Designing a minibinder against rat xanthine dehydrogenase/oxidase

The target is the FAD-binding PCMH-type domain of rat xanthine dehydrogenase/oxidase.

Target sequence: FEGERVTWIQASTMEELLDLKAQHPDAKLVVGNTEIGIEMKFKNMLFPLIVCPAWIPELNSVVHGPEGISFGASCPLSLVESVLAEEIAKLPEQKTEVFRGVMEQLRWFAGKQVKSVASIGGNIITASPISDLNPVFMASGAKLTLVSRGTRRTVRMDHTFFPGYRKTLLRPEEILLSIEIPYSKE

Starting binder sequence: ERKKKIIEELEKVLEELKNYAKDEVEHLEHLPKKFGSDRFDKLYEAYIYWIEKQLTWFFEEKIEELKR

Structure prediction before any mutation:
């Protein structure tokens, strides 16, 4: 840890987080630390401001909606896994094909240690070339809610959401609030 | 020159990785899952698209850096 050249802030509310991103669009959000550590090691990058949003209630929510289940971006992958497993046990097989696709990839590619510390939002936004989940979300048309101070928008994750290597259409002042993983359709 | 040789080697590695990625996800071809996406009929097609695009973008960024 070389924190003398990096400022760390714990954001406790959505208002604090959005104000920080509005004031510092270049701030990096960290729930798990693996992505930042890799970037510092391989790219020799300095992040002057790091914001930890892990305790913000809205980012840890799980909401069952009519079209699917929405997970706050700070939800750990292990929570996503256990919630989807519960729904697969309750619902008709035809409604859970997307959920089972996510579950299969979490079991196969994510690795156990990654699932316990990595967030679903971090997984999506990192846009790793070996992403286990973004292809599933693109294939299912999962819906993302993106927020900044004063704006809120919902976009479908299709192939256009990723315009380049490890890039997304997330604006600098925006954060990913949630992803809705849809029930499958015939 | 030395940069040109490096670029040629990177392009070769990119093509080899794209072919390797196709082989690694072929096992998903047997999954009969159609999620309703307009772009992809099967899950493995989304994985092929993802891997090929991310690898291509990565190498293109590195090649562009070398040309400067």
């Amino acid at each position: 840890f070389e924190g003398e050249r990096v400022t760390w802030i714990q954001a406790s509310t959505m208002e604090e987080l959005l104000d920080l991103k509005a004031q510092h669009p270049d701030a990096k959000l960290v729930v798990g630390n693996t992505e930042i550590g890799i970037e510092m090691k391989f790219k020799n990058m300095l992040f002057p401001l790091i914001v930890c949003p892990a305790w913000i209630p809205e980012l840890n929510s799980v909401v069952h909606g009519p079209e699917g289940i929405s997970f706050g971006a700070s939800c750990p992958l292990s929570l996503v896994e256990s919630v989807l497993a519960e729904e697969i046990a309750k619902l008709p097989e035809q409604k859970t094909e997307v959920f089972r696709g996510v579950m299969e990839q979490l079991r196969w590619f994510a690795g156990k240690q990654v699932k316990s510390v990595a967030s679903i939002g971090g997984n999506i936004i990192t846009a790793s070339p070996i992403s286990d989940l973004n292809p599933v979300f693109m294939a299912s048309g999962a819906k993302l809610t993106l927020v900044s101070r004063g704006t809120r928008r919902t976009v479908r994750m299709d192939h256009t959401f990723f315009p380049g290597y490890r890039k997304t259409l997330l604006r600098p002042e925006e954060i990913l609030l949630s992803i809705e993983i849809p029930y499958s359709k015939e | 020159e030395r940069k040109k040789k490096i670029i040629e080697e990177l392009e070769k590695v990119l093509e080899e990785l794209k072919n390797y990625a196709k082989d690694e996800v072929e096992h998903l071809e047997h999954l009969p899952k159609k999620f309703g996406s307009d772009r992809f009929d099967k899950l493995y097609e989304a994985y092929i698209y993802w891997i090929e695009k991310q690898l291509t973008w990565f190498f293109e960024e590195k090649i562009e850096e070398l040309k400067r």

All structures and binding effects described here are computed, and none has been measured.

1. What happens when the binder has serine in place of Lys34, leucine in place of Phe35 and methionine in place of Gln54? Result: The variant ranks lower, so the starting design remains the current lead. In that design, Phe35 on the first helix rests against target Glu97 and Val98, Lys34 grazes Glu97, and Gln54 on the second helix meets target Pro129. The variant cannot be placed reliably, leaving its contacts unknown.

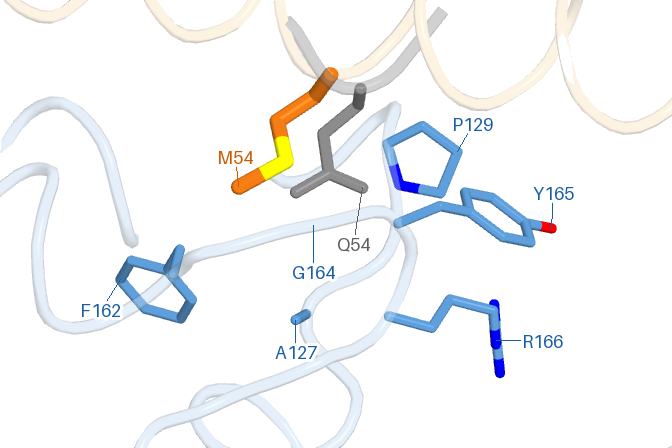
Methionine in place of Gln54 near target Pro129, Phe162 and Tyr165, with the old side chain gray, the new one orange and target residues blue. Only one of the repeated predictions is pictured each time, with dashes for its possible hydrogen bonds; the text goes by what most predictions agree on, which may be fewer bonds.

2. How does the binder fare with valine in place of Phe35, glutamine in place of Arg39 and methionine in place of Leu43? Result: Predicted affinity is essentially unchanged, and the mutations are not kept. Val35 shifts to target Arg100, while Gln39, on the second helix, takes over Glu97 and Val98. Position 43 trades target Val136 for Gly101. The gains and losses may simply cancel.

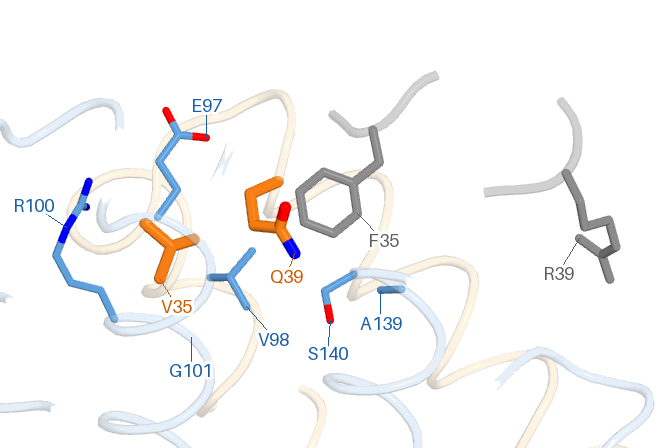
Valine in place of Phe35 and glutamine in place of Arg39 near target Glu97, Val98 and Arg100, with the old binder laid onto the new pose.

3. What about leucine in place of Phe35, asparagine in place of Asp38 and tyrosine in place of Glu61? Result: The predicted effect is negative, and the current lead stays. Asp38 has no lasting target contact to lose, but Glu61 lies against target Tyr165 and forms a salt bridge with Lys167, which neutral tyrosine cannot do. With no dependable pose, the cause remains open.

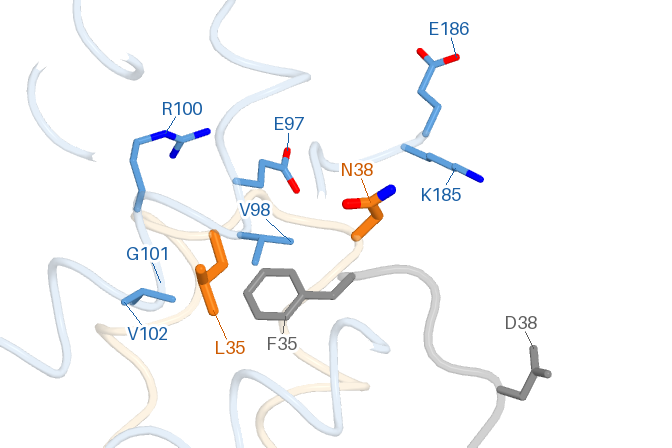
Leucine in place of Phe35 and asparagine in place of Asp38 near target Glu97, Val98 and Arg100, with the variant laid onto the earlier pose.

4. What follows from tyrosine in place of Phe40, leucine in place of Gln54 and tyrosine in place of Glu61? Result: This variant ranks lower and is dropped. All three sites are on the second helix, where Phe40 has no consistent target partner so far. The Gln54 and Glu61 contacts are at stake again, but the pose is too uncertain to show their fate.

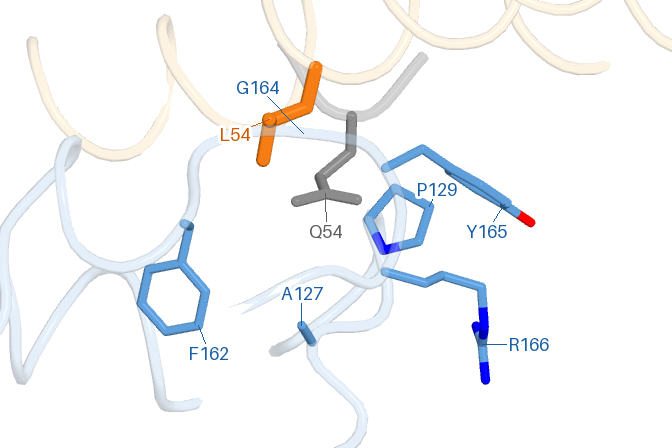
Leucine in place of Gln54 near target Pro129, Phe162 and Tyr165.

5. How do histidine in place of Phe40 and tryptophan in place of Phe58 compare? Result: Predicted affinity falls, and neither is kept. Phe58, late in the second helix, leans on target Tyr165. Tryptophan is bulkier and histidine more polar than phenylalanine, but no reliable complex emerges to show whether either difference matters.

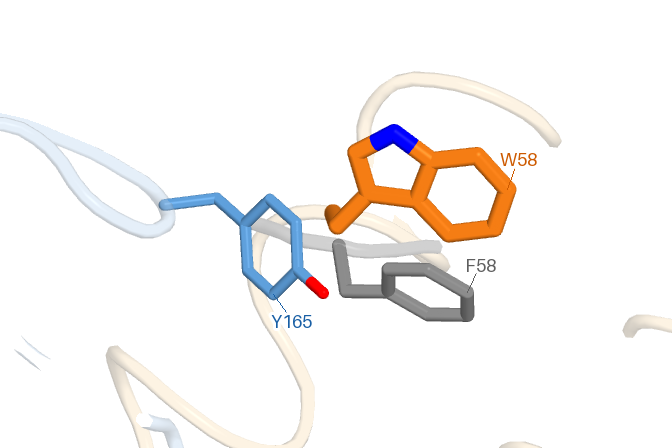
Tryptophan in place of Phe58 beside target Tyr165.

6. What comes of phenylalanine in place of Arg39, valine in place of Ala46 and aspartate in place of Glu61? Result: The variant ranks higher and becomes the current lead. Where Arg39 had no steady partner, Phe39 covers target Glu97, Val98, Ala139 and Ser140. Val46 keeps target Pro135 and adds Met138 and Ala139. Elsewhere, binder His27 gains a hydrogen bond to target Gln105, and Lys42 one to the backbone of Ala139. Better coverage of this largely nonpolar patch plausibly outweighs the salt bridge lost at position 61.

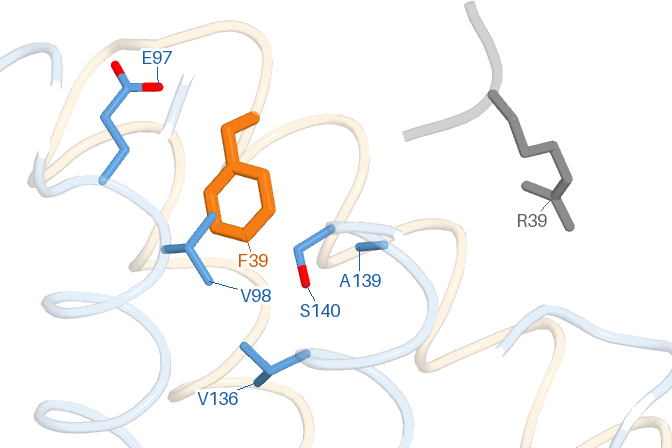
Phenylalanine in place of Arg39 near target Glu97, Val98, Ala139 and Ser140, with the old binder laid onto the new pose.

7. What do aspartate in place of Leu31 and methionine in place of Phe40 do? Result: The predicted effect is negative, so both are discarded. Leu31, on the first helix, rests on target Glu104, whereas Asp31 finds no stable partner. Met40 gives up the ring's contact with target Gly101 and only brushes Glu97. The bonds from binder His27 to Gln105 and Lys34 to Glu104 also vanish, suggesting that the first helix loosens.

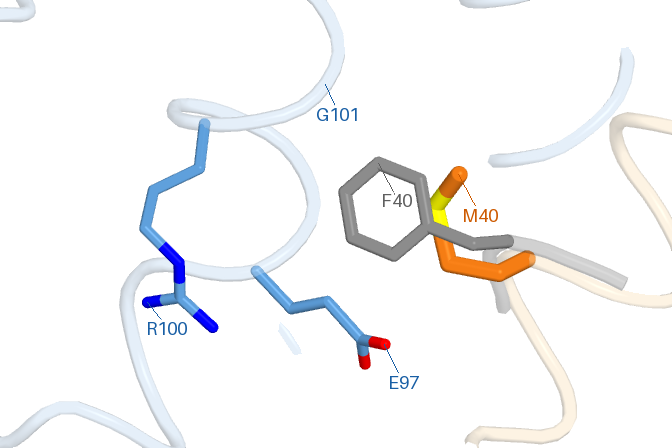
Methionine in place of Phe40 near target Glu97, Arg100 and Gly101.

8. Where does the binder land with methionine in place of Phe39 and isoleucine in place of Phe58? Result: It ranks far lower, and the current lead stands. One mutation removes the ring spanning target Val98 and Ala139, the other the ring against Tyr165. Flat aromatic faces may suit both sites, though without a trustworthy pose the two losses cannot be separated.

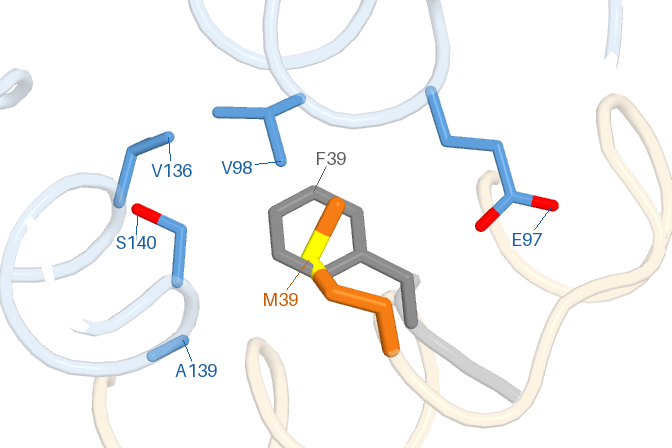
Methionine in place of Phe39 near target Glu97, Val98, Ala139 and Ser140.

9. What is the effect of tyrosine in place of Leu17, arginine in place of His27 and glutamate in place of Leu31? Result: Predicted affinity falls, and the set is rejected. None of these new first-helix residues holds a target contact. Leu17 had none either, but His27 touched target Glu104 and Trp108 and bonded to Gln105, while Leu31 touched Glu104. Putting an acid near that glutamate may be unfavorable.

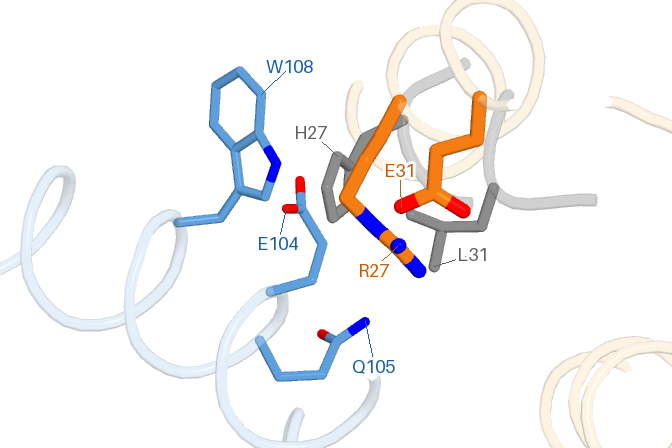
Arginine in place of His27 and glutamate in place of Leu31 near target Glu104, Gln105 and Trp108.

10. And with valine in place of Leu31 and leucine in place of Phe40? Result: The variant ranks lower, leaving the current lead intact. Val31 no longer reaches target Glu104, and Leu40 moves from Gly101 to Glu97. The same His27 and Lys34 bonds disappear as in variant 7. Since both replacements are nonpolar, size and shape probably matter here as well as charge.

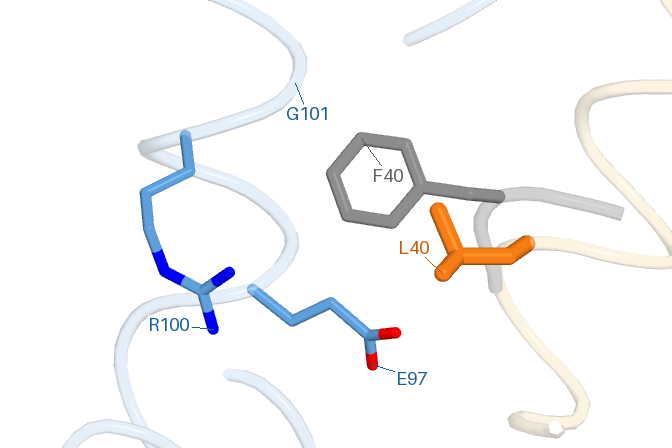
Leucine in place of Phe40 near target Glu97, Arg100 and Gly101.

11. What happens with tyrosine in place of Trp57 and phenylalanine in place of Asp61? Result: The predicted effect is positive, and this is now the current lead. Tyr57 still lies along the target loop from Phe162 to Tyr165 and adds a hydrogen bond to the Phe162 backbone. Phe61 packs against Tyr165, which aspartate scarcely reached. Binder Leu17 and Tyr20 also gain contacts with target Pro129 and Ser131, respectively. Ring packing may help, but tyrosine at 61 appeared in lower-ranked variants, so a ring there is no guarantee.

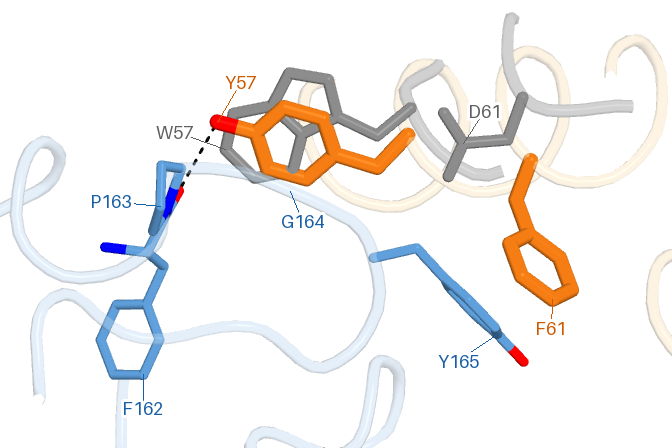
Tyrosine in place of Trp57 and phenylalanine in place of Asp61 beside target Phe162, Pro163, Gly164 and Tyr165.

12. How does the binder respond to glutamine in place of Tyr20, leucine in place of Phe39 and valine in place of Leu43? Result: Predicted affinity falls sharply, and nothing is carried forward. Each mutation shrinks a contacting side chain: Tyr20 against target Ile130 and Ser131, Phe39 across Val98 and Ala139, and Leu43 against Val136. Lost packing is a plausible cause, although no convincing pose is available to check.

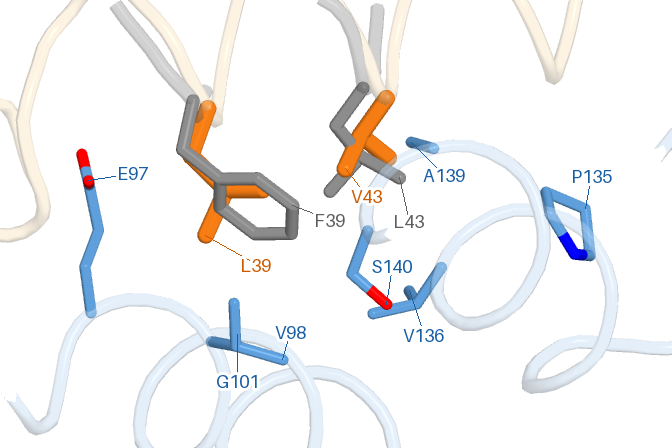
Leucine in place of Phe39 and valine in place of Leu43 near target Val98, Val136 and Ala139.

13. What about tyrosine in place of Leu17, methionine in place of Glu24 and arginine in place of Tyr49? Result: This variant ranks higher and takes over as the current lead. Glu24, on the first helix, hydrogen-bonded to target Gln105 and Trp108 but sat close to the like-charged Asp132. Neutral Met24 lies against Trp108 and Asp132, presumably relieving the repulsion. Arg49, on the second helix, keeps the contact with target His159 and adds a hydrogen bond, while Tyr17 stays on Pro129. Any of the three could contribute.

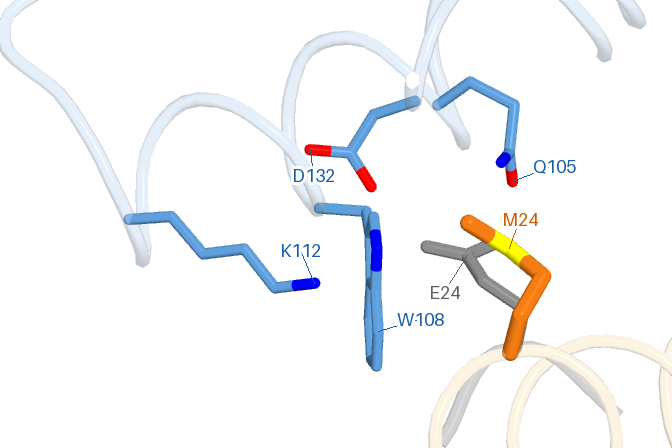
Methionine in place of Glu24 near target Gln105, Trp108 and Asp132.

14. What do arginine in place of His27 and arginine in place of Lys42 bring? Result: Predicted affinity falls, so neither stays. Arg27 keeps the bond to target Gln105 and gains a salt bridge with Asp132, but leaves Glu104, and binder Asp23 and Met24 lose Trp108. Arg42 still bonds to the target Ala139 backbone but no longer packs there. The salt bridge apparently does not repay the lost packing.

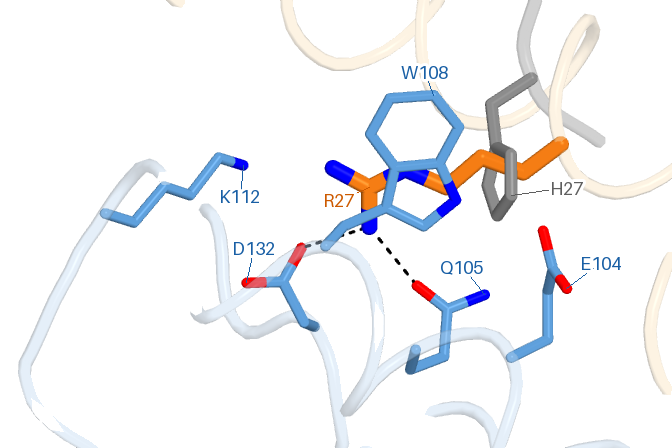
Arginine in place of His27 near target Glu104, Gln105, Trp108 and Asp132.

15. How does arginine in place of His27 fare alongside glutamate in place of Leu31? Result: The predicted effect is strongly negative, and the pair is dropped. Arg27 again bridges to target Asp132, while binder Met24 loses both Trp108 and Asp132. Glu31 now sits near target Glu104, exchanging leucine's packing for like charges. That repulsion may explain why the decline is steeper than in variant 14.

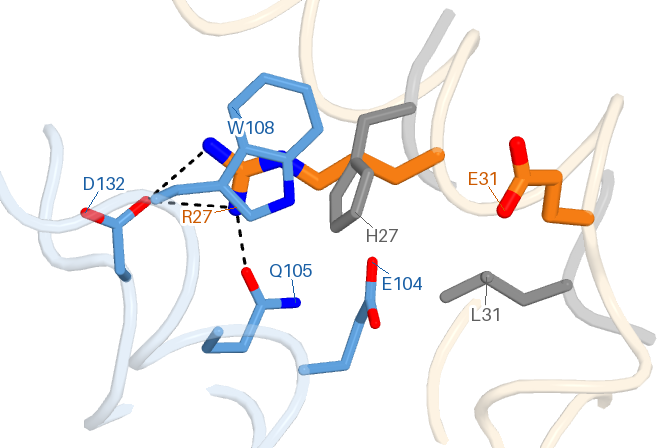
Arginine in place of His27 and glutamate in place of Leu31 near target Glu104, Trp108 and Asp132.

16. What follows from phenylalanine in place of Leu43, aspartate in place of Phe61 and glutamine in place of Arg68? Result: The variant ranks much lower and is set aside. Phe43 reaches beyond target Val136 to Gln105, Pro135 and Ala139, but binder Tyr47 loses its bond to Gln105, possibly through crowding. Asp61 hardly meets target Tyr165, and the terminal position 68 stays clear of the target throughout. Broader contact at one site does not ensure a better design.

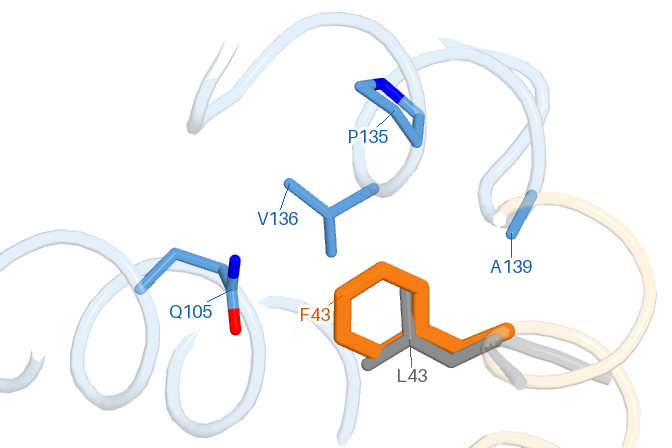
Phenylalanine in place of Leu43 near target Gln105, Pro135, Val136 and Ala139.

17. What happens with histidine in place of Tyr20 and arginine in place of Asp38? Result: Predicted affinity rises, making this the current lead. Tyr20 bonded to the target Ser131 backbone; His20 bonds instead to the Ile130 backbone and to Asp132, a good use of a ring with two polar nitrogens. Binder Tyr17 gains a bond to target Tyr165, although Tyr47 loses its bonds to Gln105 and Asp132. Position 38 has no steady contact either way, so His20 is the likelier contributor, though it is not tested alone.

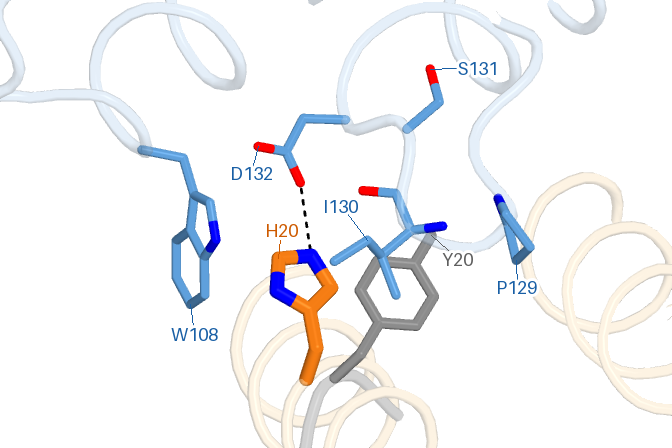
Histidine in place of Tyr20 near target Ile130, Ser131 and Asp132.

18. What comes of serine in place of His20, tyrosine in place of Met24 and leucine in place of Trp50? Result: The variant ranks far lower, and the current lead holds. Trp50, midway along the second helix, bonds to the target Pro129 backbone and nestles among Asn134, Pro135, Met138 and Phe162. Leucine can neither form that bond nor fill as much space. The His20 and Met24 contacts are also at risk, and the uncertain pose prevents singling out a cause.

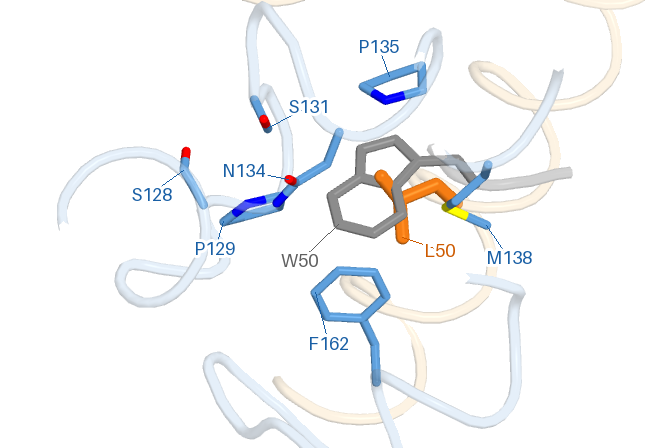
Leucine in place of Trp50 near target Pro129, Pro135, Met138 and Phe162.

The best design overall is variant 17, which builds on variants 6, 11 and 13. It ranks far higher than the start and has a confidently predicted interface.

Final binder sequence: ERKKKIIEELEKVLEEYKNHAKDMVEHLEHLPKKFGSRFFDKLYEVYIRWIEKQLTYFFEFKIEELKR

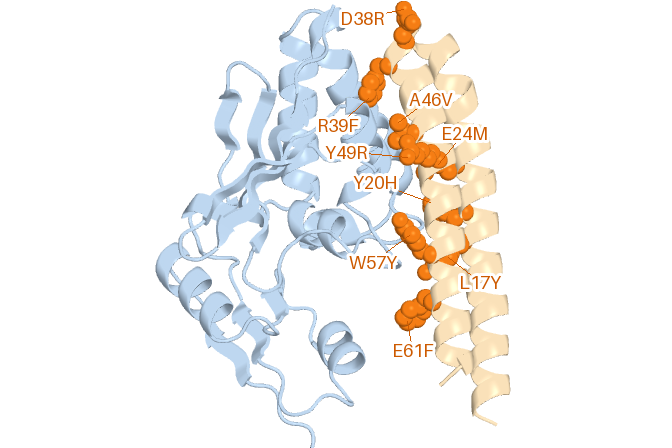
The final complex, with the target pale blue, the binder pale orange and side chains that differ from the start as orange spheres.

What does this target want from a binder? With the caution that every mutation was tested in combination, the predictions favor a nonpolar core on the second helix: Phe39 across target Val98 and Ala139, Phe40 on Gly101, a medium-sized residue such as Leu43 on Val136, and Val46 and Trp50 around Pro135 and Met138. Further along, they favor Arg49 at target His159 and the aromatic Tyr57, Phe58 and Phe61 along the Phe162 to Tyr165 loop.

On the first helix, the predictions favor Tyr17 at target Pro129, hydrogen-bonding histidines at 20 and 27 facing Asp132 and Gln105, neutral Met24 against Trp108, and Leu31 and Lys34 at Glu104. They disfavor acids near target Glu104 or Asp132, arginine at binder position 27, and giving up the rings at 39, 40 and 50.